# Fitting an antibody to a charged, helical surface

How can a binder grip a surface where lysines, arginine and acidic residues crowd around hydrophobic side chains? It must cover the nonpolar patches while leaving each charge either paired or exposed to water. This is the problem posed by a bacterial XRE family transcriptional regulator.

Target: MAMTKAILEKWLVAQKRHRLSDRQVQMARELGLNPDKLGKIDNHRQEVWKTPLPQFIEDIYFKRFKREEPETVKPLKQIMAEMEVKKKQQKAKKEERRKQRALSSGSEE

Starting antibody Fv: VH: EVQLVESGGGLVQPGGSLRLSCAASGFDIDSYNIHWVRQAPGKGLEWVAAIFPVIDETYYADSVKGRFTISADTSKNTAYLQMNSLRAEDTAVYYCSREGPGFLFDVWGQGTLVTVSS VL: DIQMTQSPSSLSASVGDRVTITCRASQDVRKYLAWYQQKPGKAPKLLIYSASKLYSGVPSRFSGSRSGTDFTLTISSLQPEDFATYYCQQGSSVTDTFGQGTKVEIK

This is the structural model for those sequences.
Amino acid sequence: MAMTKAILEKWLVAQKRHRLSDRQVQMARELGLNPDKLGKIDNHRQEVWKTPLPQFIEDIYFKRFKREEPETVKPLKQIMAEMEVKKKQQKAKKEERRKQRALSSGSEE
Amino acid sequence: EVQLVESGGGLVQPGGSLRLSCAASGFDIDSYNIHWVRQAPGKGLEWVAAIFPVIDETYYADSVKGRFTISADTSKNTAYLQMNSLRAEDTAVYYCSREGPGFLFDVWGQGTLVTVSS
Amino acid sequence: DIQMTQSPSSLSASVGDRVTITCRASQDVRKYLAWYQQKPGKAPKLLIYSASKLYSGVPSRFSGSRSGTDFTLTISSLQPEDFATYYCQQGSSVTDTFGQGTKVEIK
Repeated sequence: MAMTKAILEKWLVAQKRHRLSDRQVQMARELGLNPDKLGKIDNHRQEVWKTPLPQFIEDIYFKRFKREEPETVKPLKQIMAEMEVKKKQQKAKKEERRKQRALSSGSEE
Repeated sequence: EVQLVESGGGLVQPGGSLRLSCAASGFDIDSYNIHWVRQAPGKGLEWVAAIFPVIDETYYADSVKGRFTISADTSKNTAYLQMNSLRAEDTAVYYCSREGPGFLFDVWGQGTLVTVSS
Repeated sequence: DIQMTQSPSSLSASVGDRVTITCRASQDVRKYLAWYQQKPGKAPKLLIYSASKLYSGVPSRFSGSRSGTDFTLTISSLQPEDFATYYCQQGSSVTDTFGQGTKVEIK
């Protein structure tokens, strides 16, 4: 499912704040976790036995999906770069269409 | 202190309904997975249902699927088990428990007895 | 569902004996296995989690081990307060299952 720029930026902040690997971010996204609410489930300071958030994500991922690895792992920075390339390509296509319409209108005289 | 307290058990006729409550204190119920486990008189432990608030999922044992519904009310810090179409074999002490280290149950309530009898 | 087969169903032992209870999973449950103690009229109490880790406040005479899908609870020197029923439980899937229990009686 395509990610909006706003959601991507939230995940980038969450990844840095919680020190998550690209693999762990992929798992968290597949689980449907909210990047703004990860701190709520990262409560390992309350009890010694509690698993830190990165390990908790891996554990519940296996429990939910019965596999250790996502089928694909695409780093957030790579997704961001692809979004920028697509944005530039769409601008270039719109500008080319605008020029073609202007030329067509002028030649109809 | 971390605590779970069940309530709502009692005597009910076959086909009847009951709602059990599991009140949590000392932790936020929406930050942990909560389970119901039952034990028929003189028998072993049987897992019944779970609510996983973090991933917004609920799960049920086949023996209760379609008849029981687990839910939670975060404003009251309480989980519920709605039991419909009750049968004699549902007679048991019902425990709620909190999923702790390794996804294993570290906090249990005292239990509440449900008796399904004519 | 994952089946947990626990043995023996009951045993009698003397104070000071070494007691061993086993639990076999029908498929790989990795480390997600617990052992519980339950006394009559009480809720179960967690002893061992993640197959071999001792829960806080549990006496060191309790230990757990794993070999593949076979799990063992050991009481190194049985005490009078250890008479109880013991259960294993797997937590590797979203649906949990318990072993049928082992009743330990003190002679």

H: and L: mark the antibody's heavy and light chains, each numbered sequentially, and unprefixed residues belong to the target. All structures and outcomes here come from computational prediction, not experiment. Each candidate is compared with the parent, the best design up to that point.

## The heavy-chain loops

Q: H:Phe52 rests against Lys63, and H:Ile55 against Leu31 and Arg64. Is H:F52W + H:I55H predicted to bind more strongly?

A: No, it is predicted to be weaker. The tryptophan adds packing on Ile60, but the histidine only grazes its neighbours, and the H:Arg98–Glu47 salt bridge and L:Ser93–Lys63 backbone hydrogen bond disappear. A polar ring may suit the Leu31 patch poorly.

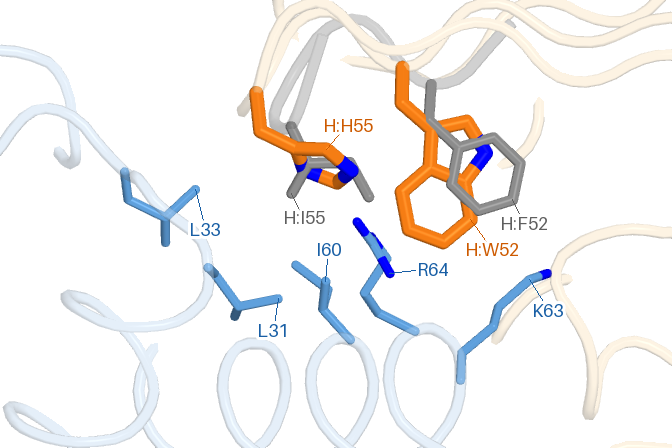
H:F52W + H:I55H near Leu31, Ile60, Lys63 and Arg64, with old side chains gray, new ones orange and target residues blue. Only one of the repeated predictions is pictured each time, with dashes for its possible hydrogen bonds; some don't hold up in repeat predictions, and the text doesn't count them.

Q: H:Gly100 brushes Trp49, and H:Asp106 lies near the like-charged Glu47. Does H:G100D + H:D106M damage predicted binding?

A: It does, severely, and no reliable pose emerges. Removing a repulsion looks helpful, but CDR-H3 may need the glycine's flexibility or the aspartate's support.

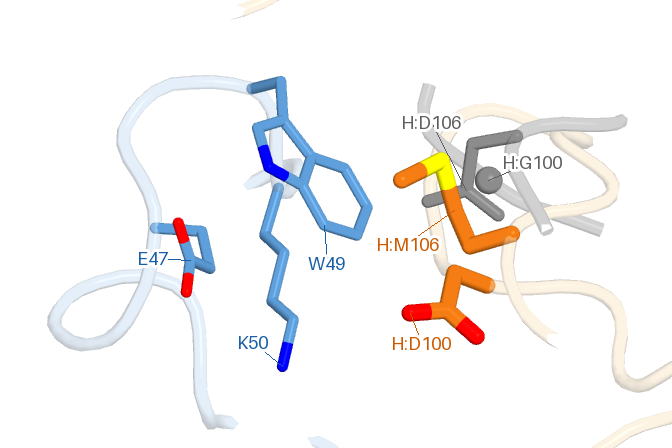
H:G100D + H:D106M near Glu47, Trp49 and Lys50.

Q: H:Asn33 skims Ile60, and H:Pro101 lies against Trp49. Is the interaction likely to be reinforced by H:N33L + H:P101Y?

A: No, it is likely undermined. The leucine finds no stable partner, the tyrosine shifts to Lys50 and Thr51, and H:Phe52 and H:Ile55 lose some packing. The large ring may displace the loops.

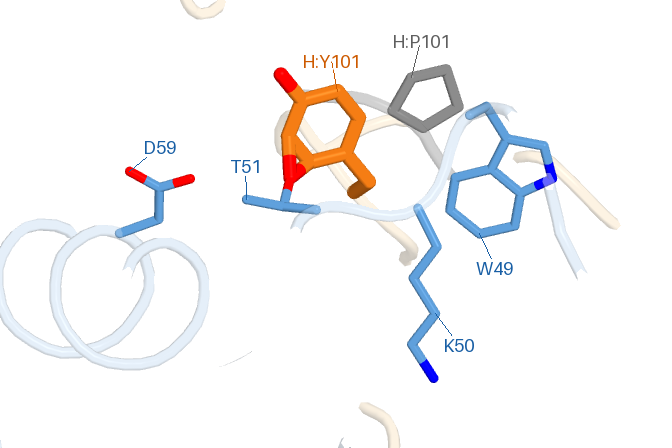
H:P101Y near Trp49, Lys50 and Thr51.

Q: H:Asp30 pairs with Lys40, H:Ile55 meets Leu31 and Arg64, and H:Phe103 covers Phe56, Asp59, Ile60 and Lys63. Is H:D30E + H:I55L + H:F103L expected to mature affinity?

A: Yes, predicted affinity rises, and this becomes the parent. H:Glu30 keeps the salt bridge, H:Leu55 packs on Leu31 and Ile60, and H:Leu103 retains Asp59 and Lys63. The leucines may fit more comfortably, though their effects are not separated.

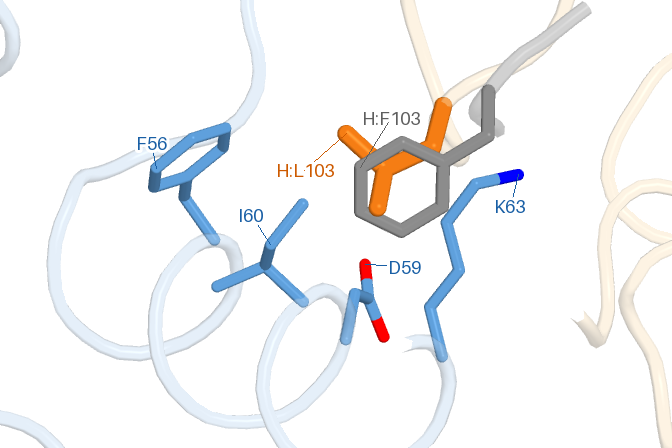
H:F103L among Phe56, Asp59, Ile60 and Lys63.

## The light chain and neighbouring heavy-chain positions

Q: L:Arg30 lies on Phe62 and pairs with Glu68, while the L:Ser93 backbone hydrogen-bonds to Lys63. With L:R30N + L:S93Y, would predicted binding remain the same?

A: No, it would fall sharply. The asparagine keeps Phe62 but offers Glu68 only a hydrogen bond. The tyrosine packs on Lys66 and gives up the bond to Lys63, perhaps because its bulk moves the backbone.

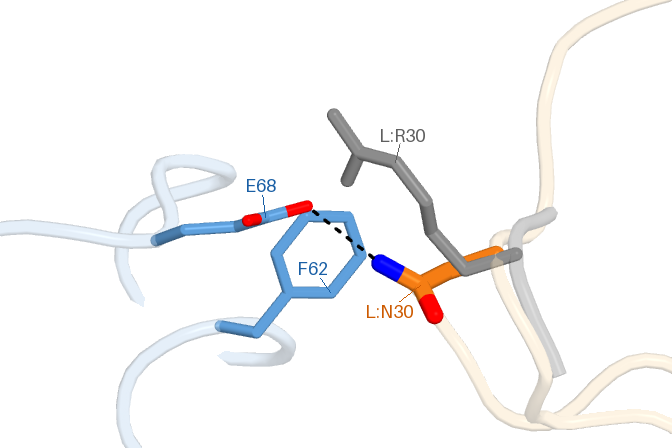
L:R30N beside Phe62 and Glu68.

Q: H:Glu30 pairs with Lys40, while L:Tyr32 hydrogen-bonds to Asp59 and packs on it and Phe62. Is H:E30D + L:Y32F predicted to be a poorer binder?

A: No, it is about equivalent in the model, and the parent stays. The salt bridge and ring packing survive, suggesting that the hydroxyl and the acid's length matter little.

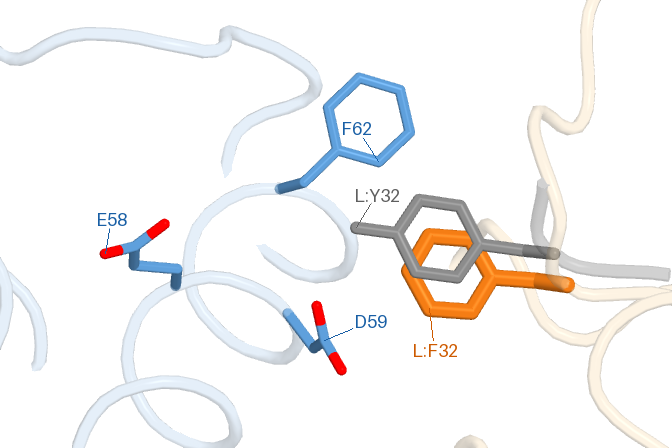
L:Y32F near Glu58, Asp59 and Phe62.

Q: L:Ser92 hydrogen-bonds to Lys66 through backbone and side chain, and L:Asp96 pairs with Lys63. Is L:S92Q + L:D96A predicted to bind more strongly?

A: No, it is predicted to be far weaker, with no dependable pose. Depriving Lys63 of a countercharge is a plausible cause, although glutamine could also crowd the loop.

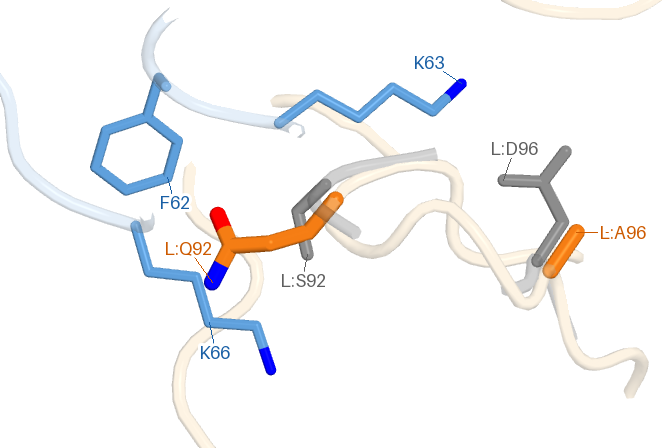
L:S92Q + L:D96A near Phe62, Lys63 and Lys66.

Q: H:Asn33 hardly reaches Ile60, and L:Ser92 bonds to Lys66. Does H:N33R + L:S92G damage predicted binding?

A: It doesn't; predicted binding improves, and both substitutions are carried forward. The arginine packs on Lys63 despite their like charges, which nearby acids may offset. The glycine keeps the backbone bond to Lys66, L:Asp28 gains one, and H:Phe52 moves onto Phe56. Either substitution could allow this reseating.

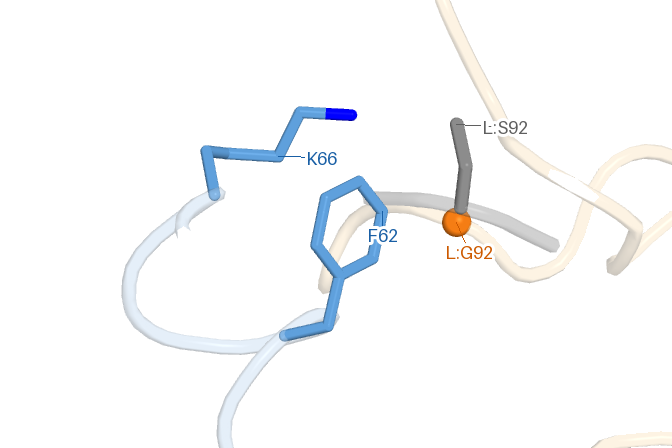
L:S92G beside Phe62 and Lys66.

## CDR-H1 and the loops around it

Q: H:Tyr32 now only grazes Asn43 and Lys50, the H:Gly102 backbone bonds to Thr51, and L:Asp96 pairs with Lys63. Is the interaction likely to be reinforced by H:Y32D + H:G102Y + L:D96F?

A: No, it is likely much undermined, and the model cannot place the antibody with confidence. Losing L:Asp96 again accompanies a collapse, though the other substitutions may contribute.

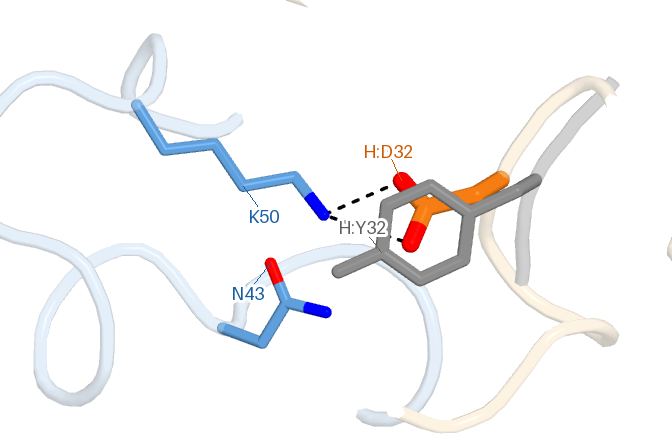
H:Y32D near Asn43 and Lys50.

Q: H:Arg33 leans on Lys63, and H:Gly102 bonds to Thr51. Is H:R33F + H:G102S expected to mature affinity?

A: No, predicted affinity stays flat, and the parent is kept. The phenylalanine packs on Ile60 and Lys63, and the serine bonds to the Trp49 backbone, while H:Pro101 leaves Trp49. Position H:33 apparently needs no positive charge.

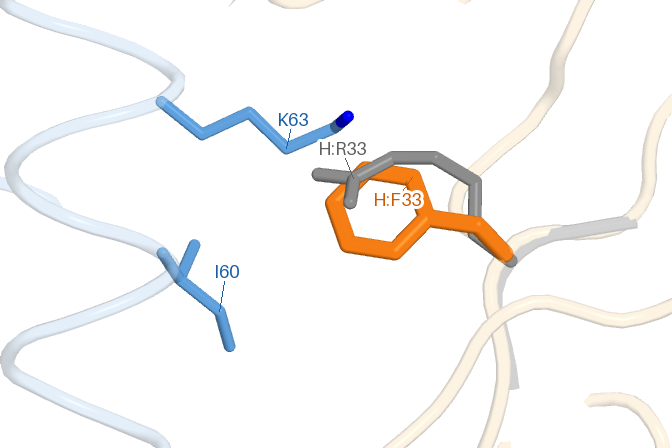
H:R33F beside Ile60 and Lys63.

Q: H:Ser31 hydrogen-bonds to the Lys40 backbone, and H:Tyr32 skims Asn43 and Lys50. With H:S31I + H:Y32H, would predicted binding remain the same?

A: No, it would increase, making this the parent. The isoleucine packs on Lys40 and Ile41, the histidine just brushes Lys50, and H:Asp28 gains a salt bridge to Lys40. These additions plausibly outweigh the CDR-H3 contacts lost around Trp49 and Thr51.

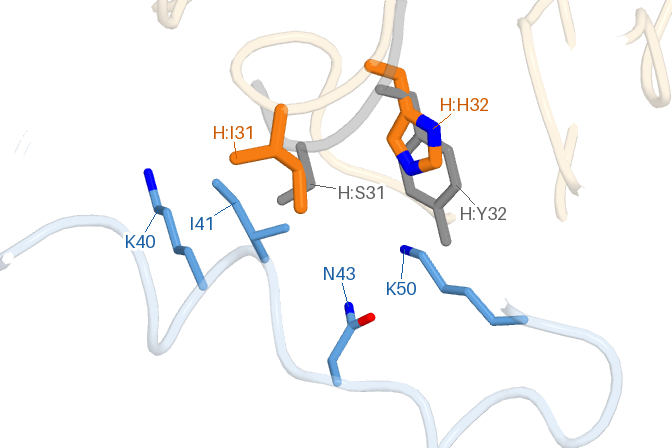
H:S31I + H:Y32H near Lys40, Ile41, Asn43 and Lys50.

Q: H:Arg33 meets Lys63, H:Leu55 now rests on Gly32 and Leu33, and H:Tyr59 grazes Arg64. Is H:R33F + H:L55Y + H:Y59L predicted to be a poorer binder?

A: Yes, far poorer in the model, with no trustworthy pose. H:Phe33 was tolerated earlier, so suspicion falls on the other two. Tyrosine may be too bulky at H:55.

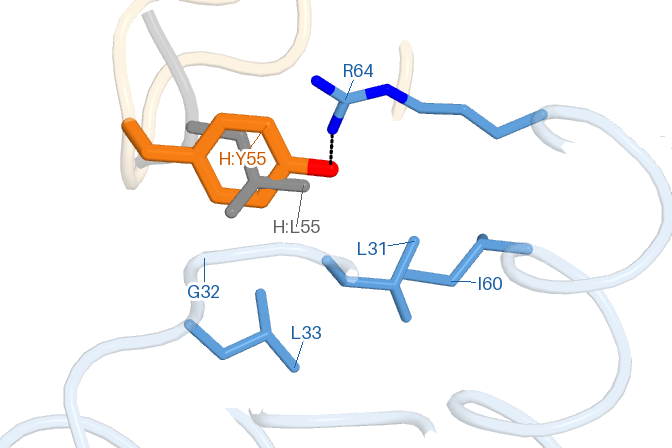
H:L55Y near Leu31, Gly32, Leu33, Ile60 and Arg64.

## The tryptophan loop and the light-chain face

Q: H:Pro101 packs on Trp49, and the L:Gly91 backbone bonds to Lys63. Is H:P101V + L:G91D predicted to bind more strongly?

A: No, it is predicted to be much weaker. The aspartate adds a salt bridge to Lys63, but L:Ser93 and L:Val94 lose their hold on that lysine. The valine moves to Lys50 and Phe56, and H:Arg98 leaves Trp49. One new ion pair seems unable to repay these disruptions.

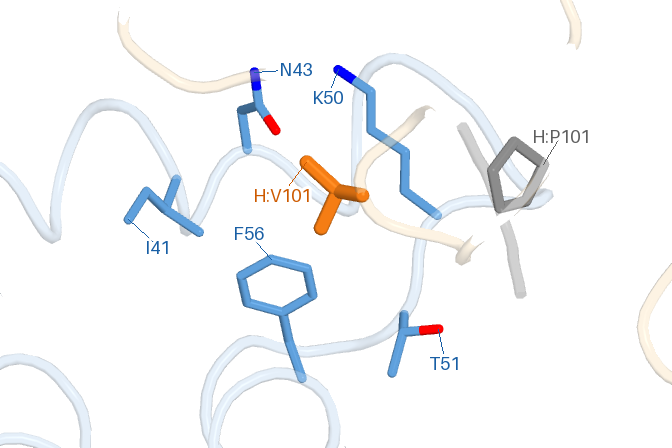
H:P101V near Lys50, Thr51 and Phe56, with the old binder laid onto the new pose.

Q: H:Pro101 sits against Trp49, while L:Arg30 packs on Phe62 and Glu68 and pairs with the latter. Does H:P101R + L:R30I damage predicted binding?

A: It doesn't; predicted binding is stable, and the parent stays. H:Arg101 keeps Trp49 and bonds to the Val48 backbone. L:Ile30 retains the packing without the salt bridge, so that bridge appears dispensable, unless the new bond compensates.

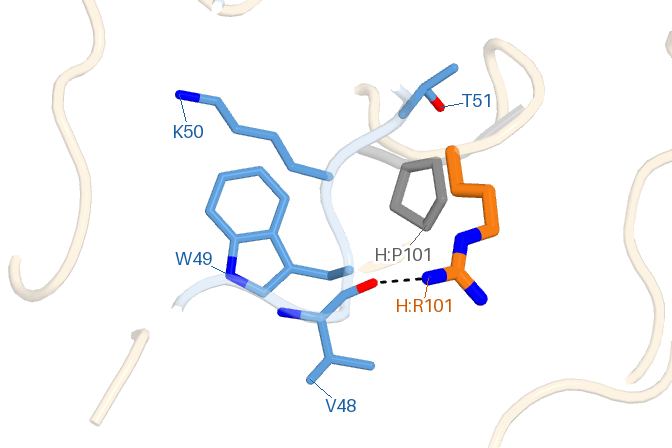
H:P101R near Val48, Trp49, Lys50 and Thr51.

Q: L:Val29 has no consistent target contact, and L:Lys31 only skirts Gln55 and Asp59. Is the interaction likely to be reinforced by L:V29I + L:K31R?

A: No, it is likely left as is, so neither is adopted. The isoleucine grazes Phe62, and the arginine pairs with Asp59. That salt bridge may gain little over contact with water.

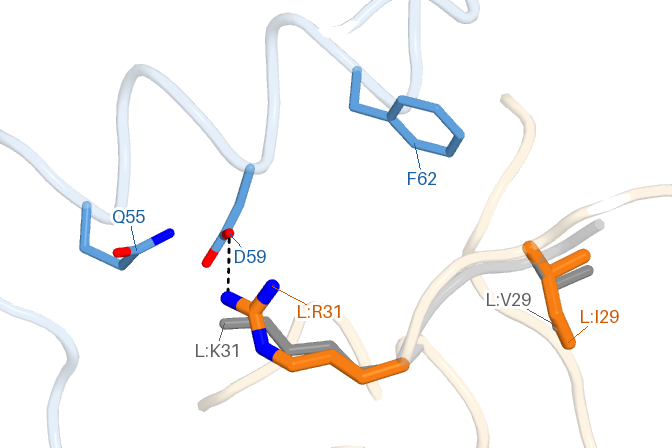
L:V29I + L:K31R near Gln55, Asp59 and Phe62.

Q: L:Tyr32 packs on Asp59 and Phe62 and hydrogen-bonds to Asp59, while L:Val94 lies along Lys63 and Arg64. Is L:Y32F + L:V94P expected to mature affinity?

A: No, predicted affinity is unchanged, and the parent stands. Both replacements preserve the packing, and the hydroxyl again seems optional.

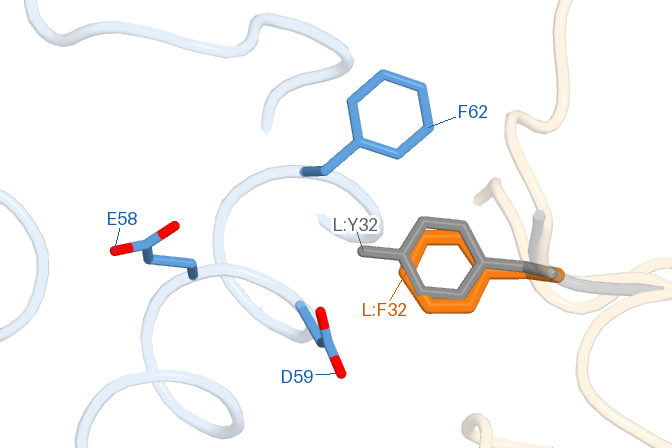
L:Y32F beside Glu58, Asp59 and Phe62.

## What this target wants

The best design carries H:D30E + H:S31I + H:Y32H + H:N33R + H:I55L + H:F103L + L:S92G. It has a confidently modelled interface and is predicted to bind far better than the start.

Final design: VH: EVQLVESGGGLVQPGGSLRLSCAASGFDIEIHRIHWVRQAPGKGLEWVAAIFPVLDETYYADSVKGRFTISADTSKNTAYLQMNSLRAEDTAVYYCSREGPGLLFDVWGQGTLVTVSS VL: DIQMTQSPSSLSASVGDRVTITCRASQDVRKYLAWYQQKPGKAPKLLIYSASKLYSGVPSRFSGSRSGTDFTLTISSLQPEDFATYYCQQGGSVTDTFGQGTKVEIK

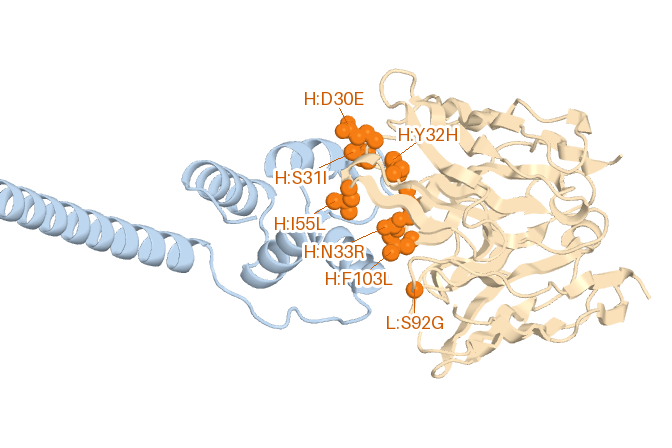
The whole final complex, target pale blue and binder pale orange, with side chains that differ from the start as orange spheres.

The predictions favor an interface centred on Lys63, with acids at L:96 and H:99 and backbone hydrogen bonds from L:91 and L:93. Further salt bridges join H:Asp28 and H:Glu30 to Lys40, H:Glu57 to Arg64, and H:Arg98 to Glu47.

Between the charges, the favored designs use moderately sized nonpolar side chains: H:Ile31 on Ile41, H:Phe52 on Phe56 and Ile60, H:Leu55 on Leu33, and H:Leu103 on Ile60 and Lys63. H:101 fares best with proline or arginine, which keep contact with Trp49. L:32 accepts tyrosine or phenylalanine against Phe62, and H:33 accepts arginine or phenylalanine against Lys63.

The predictions argue against removing L:Asp96, enlarging residues across L:91–93, placing rings at H:55, or replacing H:Gly100 and H:Asp106 together. Each warning rests on combined substitutions, so the blame on any single residue remains an inference.